Reading side-chain swaps in an antibody Fv designed against Cro protein

The target is Cro protein from Ruthgordonvirinae, possibly a single domain of it: MQHGKPAILRVNQDAVRQGMKRKRIPNFDVLAERLSVSRATIYRTVTGSDTPNPAVLAGLHLWLGIPWTRLLVAEDPNVDTASERLAS

The starting Fv, with its heavy (HC) and light (LC) chains each numbered sequentially: VH: QVQLVQSGAEVKETGESLNISCKVSGNKFSKHYYSWVRQMPGNGLEWMGRIYQSFGDLNYRPSFQGHVTISADKSTSTAYLQWRSLKASDTAMYYCARSELPKDKDGNYGFNMAIWGQGTMVTVSS VL: EIVMTQSPLTLPVTPGAPASISCRSSQSLLDSDGAELLDWYLQKPGQSPQLLIYLVSNRFSGVPDRFSGSGSGTDFTLKISRVEAEDVGVYYCMQDLKAVDFGQGTRLEIK

Modelled complex:
């Protein structure tokens, strides 16, 4: 039996939004082109509908200049949602 | 049983502004894309753009970029299409549509416009 | 912009007969995940459009199994195995790889 659920990796949407503005990327279609992934993969990674795609994470870090500590959020599914806002 | 209910028909003159609305019943308004599609009299369908409200992802067909504004209001579950200055060529039926992202058997998603509003007829006289 | 070209533009069909509508795109509709972003819509007279087929060949919920989609690359086909009176309307293919482009439409008529 499972005692608790494993931690969930999420993307900081505000960090992505700010990175896109800084690089003058107007929407997910352009972001997908810049990162060489599909729009669907961007959508699922950024909105949290699926486990974050490693290629998207790498592209967001490398080409949008988003530090890992701002980009990545660890979510603990065993506690309330207030705790999941803390990146560290 | 999601429904998209659009604002009523409009009769306008060139140079006027206009804001038409698409109110969405049901939950998860913020977690879907909403598109606007134009149909000029006797013609086919033309996609104008779409918005994903919760992130603010907004994409326009280039020919409409700068001529219309697509927006959404989470508190009223309403998507909007706005003109600052109407042209006679803006006379058309305007549909809003919500994407339902069904998976295929391989786990791929589309951005399929599965739920449509009833349409808003806009008539612009010169 | 991806040009979507349908043929025929008008399709008169005897009730009960099969129908076939062609859609050709000016470039491949394959995305980087291997999905082909091609849908089919029907607009019945006086109604809003309705989704029939998504991702080339997947029938949307409630669509009768007499409708089928096929194709790959730049060539796609919608088939109706036995046309019924309620199938009258304009059929559009649509790509969603880059922005959204509809075909010009195929008007299906009963003769």
């Amino acid at each position: 039996m499972q005692h608790g659920k494993p931690a969930i990796l999420r993307v900081n949407q505000d960090a992505v939004r700010q990175g896109m503005k800084r690089k003058r990327i107007p929407n997910f279609d352009v972001l997908a082109e810049r990162l060489s992934v599909s729009r669907a993969t961007i959508y699922r990674t950024v909105t949290g509908s699926d486990t974050p795609n490693p290629a998207v994470l790498a592209g967001l870090h490398l080409w949008l200049g988003i530090p890992w500590t701002r980009l990545l959020v660890a979510e603990d599914p065993n506690v309330d949602t207030a705790s999941e806002r803390l990146a560290s | 049983q999601v429904q998209l209910v659009q604002s009523g028909a409009e009769v306008k003159e060139t140079g006027e502004s206009l804001n038409i609305s698409c109110k969405v019943s049901g939950n998860k308004f913020s977690k879907h894309y909403y598109s606007w599609v134009r149909q000029m009299p006797g013609n086919g369908l033309e996609w104008m753009g779409r918005i994903y409200q919760s992130f603010g992802d907004l994409n326009y067909r280039p020919s409409f970029q700068g001529h219309v504004t697509i927006s959404a209001d989470k508190s009223t579950s309403t998507a909007y299409l706005q003109w600052r200055s109407l042209k006679a060529s803006d006379t058309a039926m305007y549909y809003c549509a919500r994407s339902e992202l069904p998976k295929d058997k391989d786990g791929n998603y589309g951005f399929n416009m599965a739920i449509w509003g009833q349409g808003t007829m806009v008539t612009v006289s010169s | 912009e991806i040009v979507m070209t349908q043929s025929p533009l008008t399709l008169p069909v005897t009730p009960g007969a099969p129908a076939s509508i062609s859609c050709r795109s000016s470039q491949s509709l394959l995305d980087s995940d291997g999905a082909e972003l091609l849908d089919w819509y029907l607009q019945k007279p006086g109604q809003s459009p309705q989704l029939l087929i998504y991702l080339v060949s997947n029938r949307f919920s409630g669509v009768p199994d007499r409708f089928s989609g096929s194709g790959s690359g730049t060539d796609f086909t919608l088939k109706i195995s036995r046309v019924e009176a309620e199938d009258v309307g304009v059929y559009y293919c649509m790509q969603d790889l880059k922005a959204v482009d509809f075909g010009q439409g195929t008007r299906l008529e009963i003769k």

Nothing here has been measured, so every structure and every effect on binding is a computed prediction.

The first design introduces HC Y109Q, in CDR-H3, and predicted binding improves. Glutamine packs against target R44 as tyrosine did. Elsewhere, salt bridges form from HC K103 to target D50 and from LC K98 to target E33, while HC N59 loses its hydrogen bond to target D29. A flexible polar side chain may suit this charged patch better than a ring. This becomes the parent sequence, the best so far, on which further swaps are made and judged.

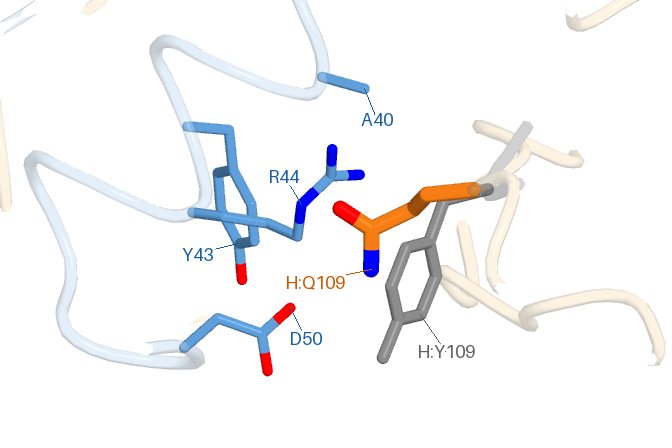
HC Y109Q with target A40, Y43, R44 and D50, showing the old side chain in gray, the new in orange and the target in blue. Each close-up shows one of several predicted models, with close polar atoms joined by dashes; some don't hold up in repeat predictions, and the text doesn't count them.

Engineered into the parent sequence, HC G56D in CDR-H2 greatly loosens predicted binding. Neither residue makes steady contact with the target, but the neighboring HC F55 loses its backbone hydrogen bond to target R17, and the links from LC D33 to target S38 and LC K98 to target E33 also go. Glycine may permit a loop shape that aspartate strains. G56 stays.

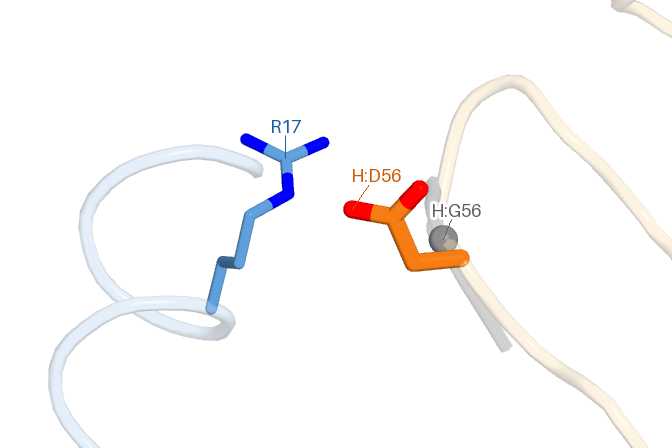
HC G56D with target R17.

Introducing HC D57S/L58I, also in CDR-H2, sharply decreases computed affinity. D57 packs on target N27 and F28 and hydrogen-bonds to the F28 backbone, whereas serine keeps only the N27 packing. I58 adds a backbone hydrogen bond to target P26, but HC F55 again loses its bond to R17. The lost anchoring may be responsible, though the pair cannot separate the two swaps. Both are dropped.

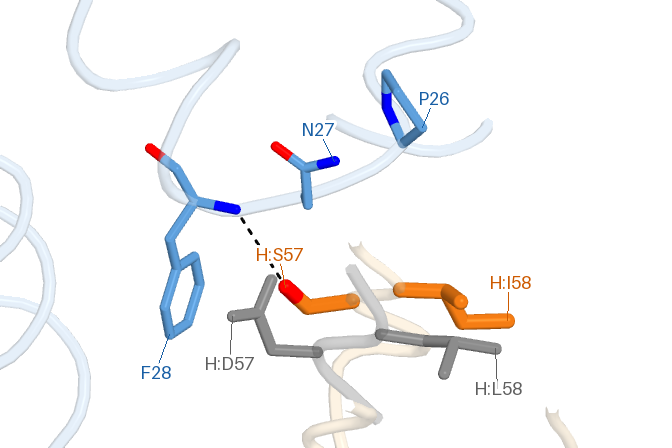
HC D57S/L58I with target P26, N27 and F28.

For predicted binding, HC S54N/LC S32A is beneficial. In CDR-H2, S54 only grazes target R17, and asparagine grazes both Q13 and R17. In CDR-L1, alanine gives up serine's hydrogen bond to the target S38 backbone but packs on S38 as well as V37. HC N59 regains its bond to target D29, and the LC K98 salt bridge disappears. A snug methyl group may serve as well as a hydroxyl here, but neither swap can take the credit alone. Both join Y109Q in the parent sequence.

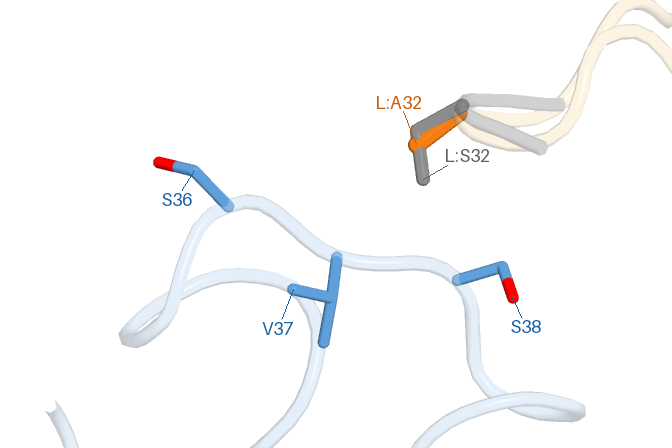
LC S32A with target S36, V37 and S38.

HC D57S by itself comes out as strongly affinity-reducing in the model. Serine again loses the packing and backbone hydrogen bond at target F28, and HC F55 loses its bond to R17. New contacts, including a salt bridge from HC R50 to target D29, do not compensate. A carboxylate is a good acceptor for an exposed backbone NH, and it may help hold this whole loop in position. D57 stays.

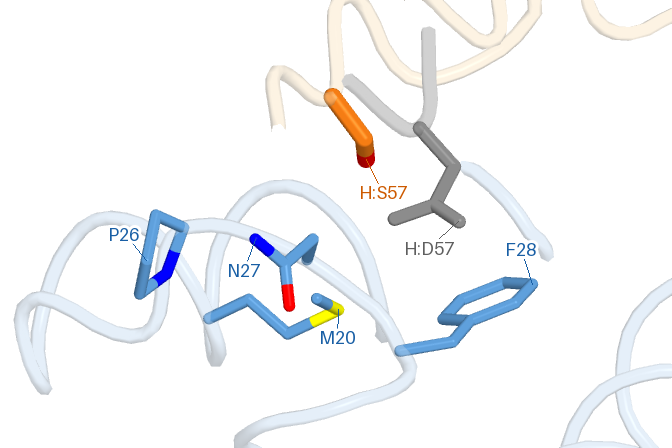
HC D57S with target M20, P26, N27 and F28.

When HC K31N/G56D goes into the parent sequence, predicted binding declines steeply. Position 31, in CDR-H1, just brushes target Y43 either way, and D56 now brushes target P26. HC Y33 stops packing on Y43, and the bond from HC F55 to R17 breaks. That break recurs in both G56D designs, which fits a need for glycine, although K31N may contribute. Neither is kept.

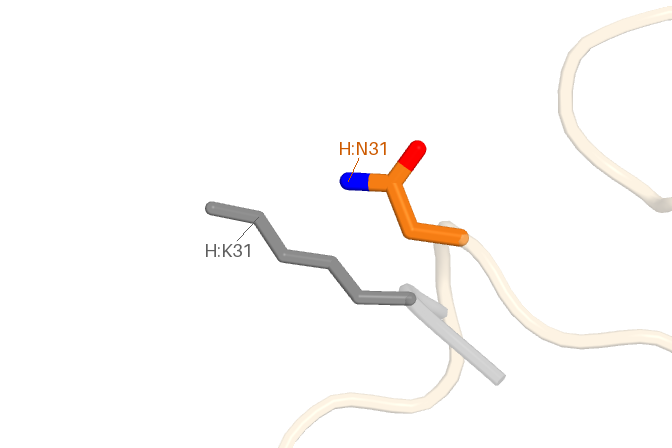
HC K31N, with no target residue near enough to draw.

The HC F55G swap loosens modelled binding. The CDR-H2 phenylalanine sits against target Q13, V16, R17, M20, F28 and V46, with its backbone hydrogen-bonded to R17. Glycine retains only a faint touch on Q13. The likely cost is leaving a largely hydrophobic pocket empty, so F55 stays.

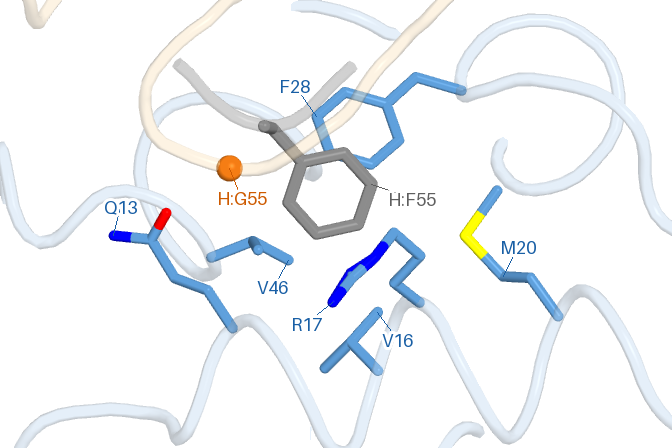
HC F55G with target Q13, V16, R17, M20, F28 and V46.

Introducing HC K31N/Y33F into CDR-H1 greatly decreases predicted affinity. N31 gains a backbone hydrogen bond to target Y43, while F33 keeps tyrosine's packing on Y43 and adds target F28. The contacts look richer, so they do not explain the drop, and either swap could be responsible. The parent sequence stands.

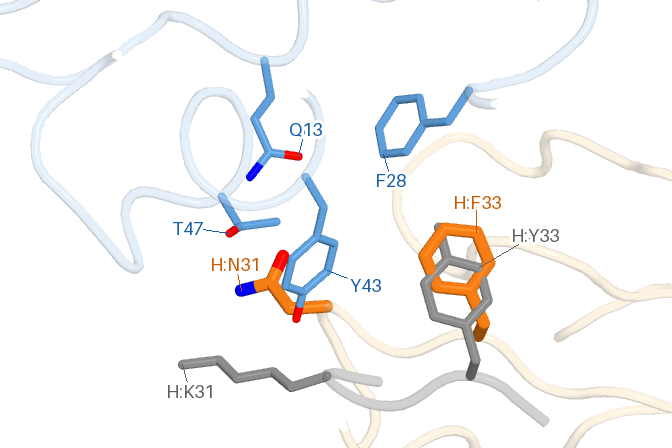
HC K31N/Y33F with target Q13, F28, Y43 and T47.

For computed binding, HC Y33F/S99E is very detrimental. F33 still packs on target Y43. In CDR-H3, S99 has no steady contact, and glutamate only just reaches target R39, without forming a salt bridge. LC A32 loses its packing on target S38, and LC D33 loses the salt bridge it makes with target R44 in the parent sequence. An unpaired charge could be unsettling the interface, but the missing tyrosine hydroxyl is also a candidate. Both are discarded.

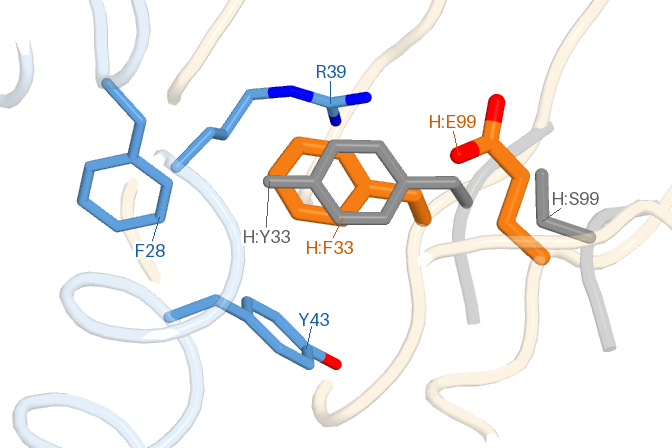
HC Y33F/S99E with target F28, R39 and Y43.

HC L101V, in CDR-H3, is predicted to be affinity-reducing. Valine still packs on target Y43, but the same LC contacts go: A32 with target S38 and D33 with target R44. The shorter, beta-branched side chain may change how the Fv seats itself, at the light chain's expense. Leucine is retained.

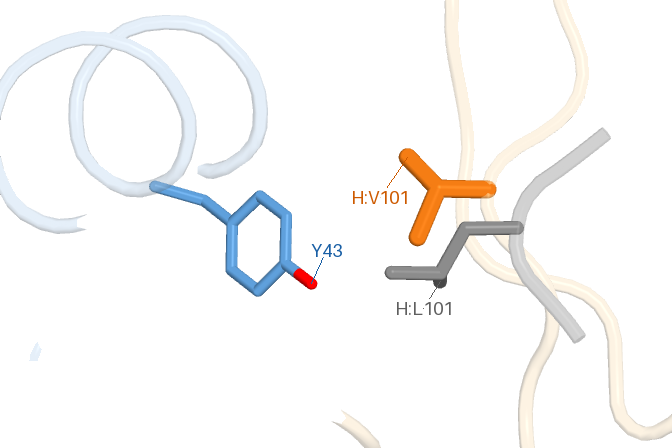
HC L101V with target Y43.

When HC L58K is introduced into CDR-H2, predicted binding falls a long way. Leucine makes only glancing contact with target P26 and N27, while the lysine variant gains a backbone hydrogen bond to N27. No lost contact accounts for the result. Leucine may be supporting the binder's own loop, and it stays.

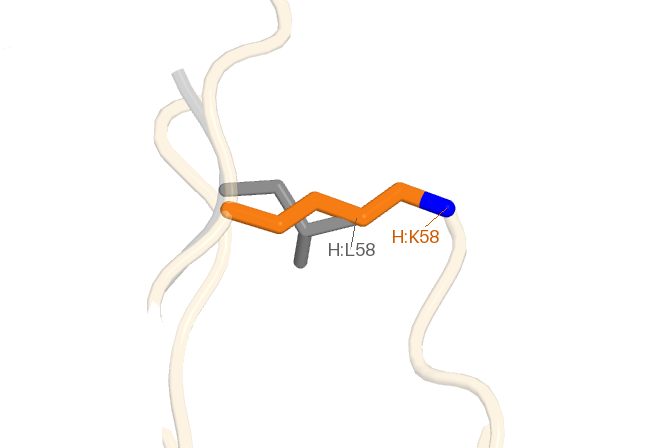
HC L58K, with no target residue close enough to show.

Engineered into the parent sequence, HC Y33F/D57S weakens modelled binding. F33 packs on target F28 as well as Y43, and this time S57 preserves aspartate's contacts, including the hydrogen bond to the F28 backbone. Yet HC F55 loses its packing on target M20 and its bond to R17. That bond fails in every D57S design, suggesting that aspartate helps position F55 beyond making contacts of its own. The pair is not kept.

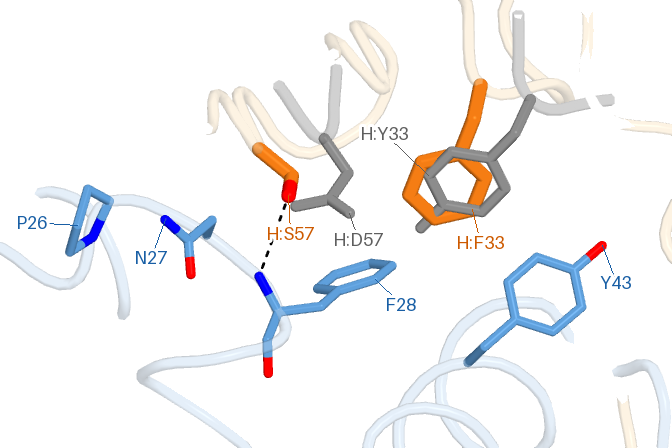
HC Y33F/D57S with target P26, N27, F28 and Y43.

Introducing HC Y52L/L58I into CDR-H2 lowers expected affinity. Y52 packs on target Y43 and T47, whereas leucine keeps Y43 and trades T47 for F28. Position 58 remains peripheral. HC F55 stops packing on target R17 and M20, so the tyrosine ring may brace it in its pocket, though an effect of I58 cannot be excluded. Both are dropped.

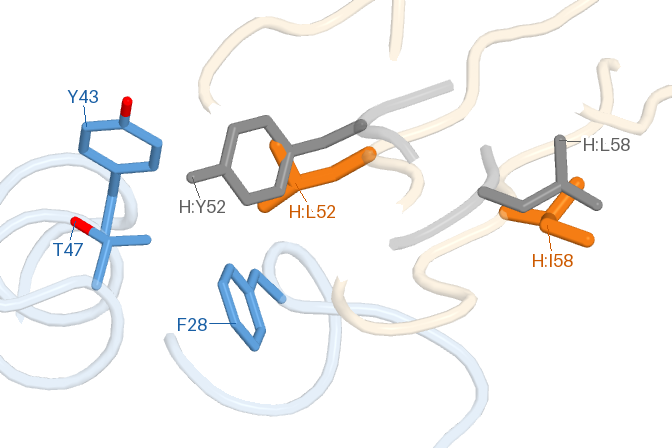
HC Y52L/L58I with target F28, Y43 and T47.

For predicted binding, HC L58H is detrimental. Histidine skims target P26 and N27 just as leucine does, and HC Q109 gains packing on target Y43. As with lysine, the contacts offer no explanation, which is consistent with a role for leucine within the binder. The parent sequence is unchanged.

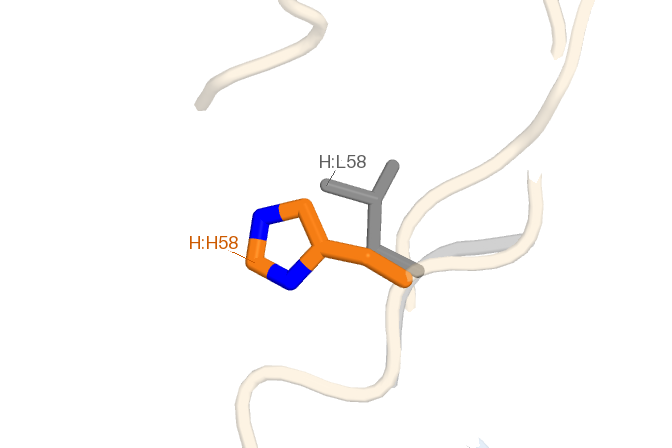
HC L58H, with no target residue within drawing range.

HC Y33M/F111E is computed to be severely affinity-reducing. In the parent sequence, Y33 packs on target Y43, and F111 in CDR-H3 packs on target R39, A40 and Y43. The variant cannot be placed reliably on the target, so its contacts are unknown. Removing both rings, and putting a charge in place of one, plausibly strips away the packing around Y43. Neither swap goes forward.

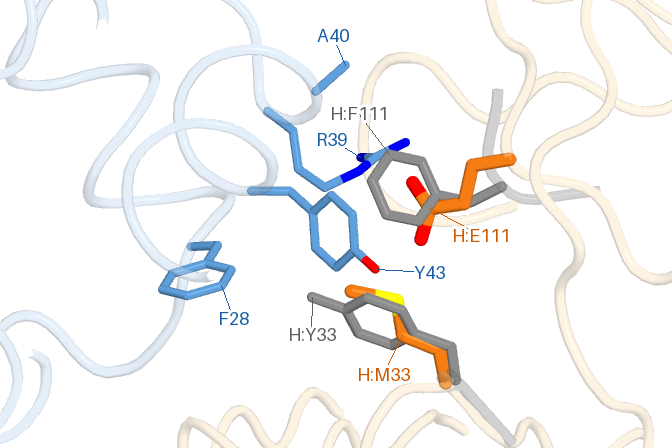
HC Y33M/F111E laid onto the parent sequence's pose, with target F28, R39, A40 and Y43.

When HC Y33R/N59H is introduced, predicted binding declines sharply. R33 still packs on target Y43. In CDR-H2, H59 keeps asparagine's packing on target N27 and hydrogen bond to D29, and adds packing on D29. These contacts do not explain the loss. Extra positive charge near a target helix carrying R39 and R44 is one possibility, but neither swap is isolated. Both are set aside.

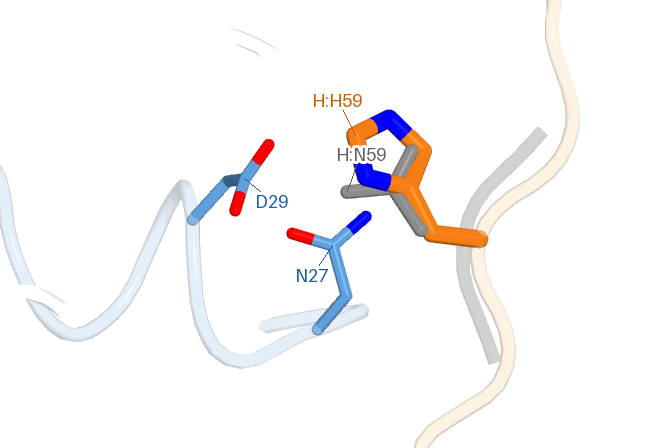
HC N59H with target N27 and D29.

Engineered into CDR-H2, HC R50Y loosens predicted binding. Arginine lies close to the like-charged target R39, and tyrosine removes that pairing while hydrogen-bonding to target D29. However, HC F111 loses its packing on target R39, A40 and Y43. Relieving an apparent repulsion seems to cost more in packing than it gains, so R50 stays.

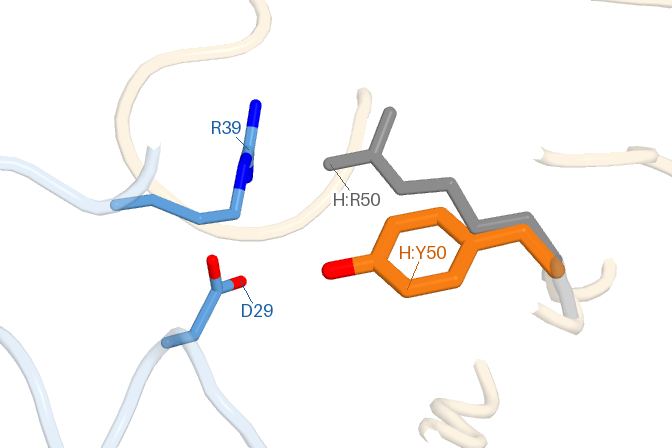
HC R50Y with target D29 and R39.

The best design overall carries HC S54N/Y109Q and LC S32A. It is predicted to bind far better than the starting Fv, with moderate confidence in the modelled interface.

Its sequence is: VH: QVQLVQSGAEVKETGESLNISCKVSGNKFSKHYYSWVRQMPGNGLEWMGRIYQNFGDLNYRPSFQGHVTISADKSTSTAYLQWRSLKASDTAMYYCARSELPKDKDGNQGFNMAIWGQGTMVTVSS VL: EIVMTQSPLTLPVTPGAPASISCRSSQSLLDADGAELLDWYLQKPGQSPQLLIYLVSNRFSGVPDRFSGSGSGTDFTLKISRVEAEDVGVYYCMQDLKAVDFGQGTRLEIK

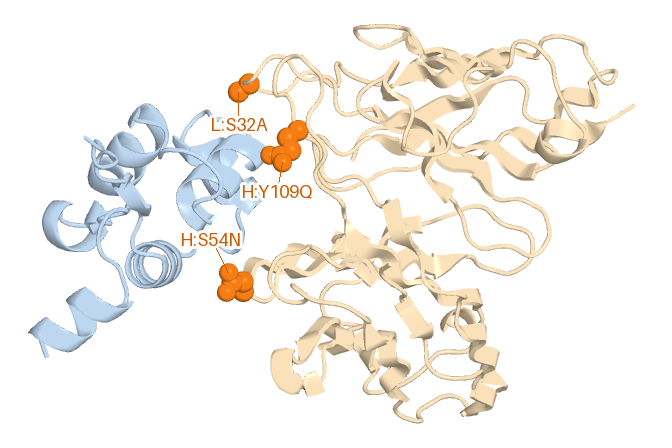
The final complex, with the target in pale blue, the binder in pale orange and the side chains changed from the start as orange spheres.

For this target, the predictions favor a large hydrophobic ring at HC 55 to fill the pocket around target V16, M20, F28 and V46, supported by glycine at HC 56, aspartate at HC 57 and leucine at HC 58. Around target Y43 they favor keeping HC Y33, Y52, L101 and F111, although the aromatics there are only ever changed alongside another swap.

At the polar edges, the favored model has glutamine at HC 109 hydrogen-bonding to target R44, HC K103 pairing with target D50, and HC N59 bonding to target D29. The LC supplies acidic partners, D33 for target R44 and D96 for target R39, plus a small side chain at 32 against target V37 and S38.

The predictions argue against emptying the F55 pocket, altering HC 56 to 58, shortening HC L101, or adding charges around target Y43. They also caution against judging a swap by its own contacts: an added hydrogen bond or a relieved repulsion can come with weaker predicted binding, sometimes as neighboring residues lose their hold.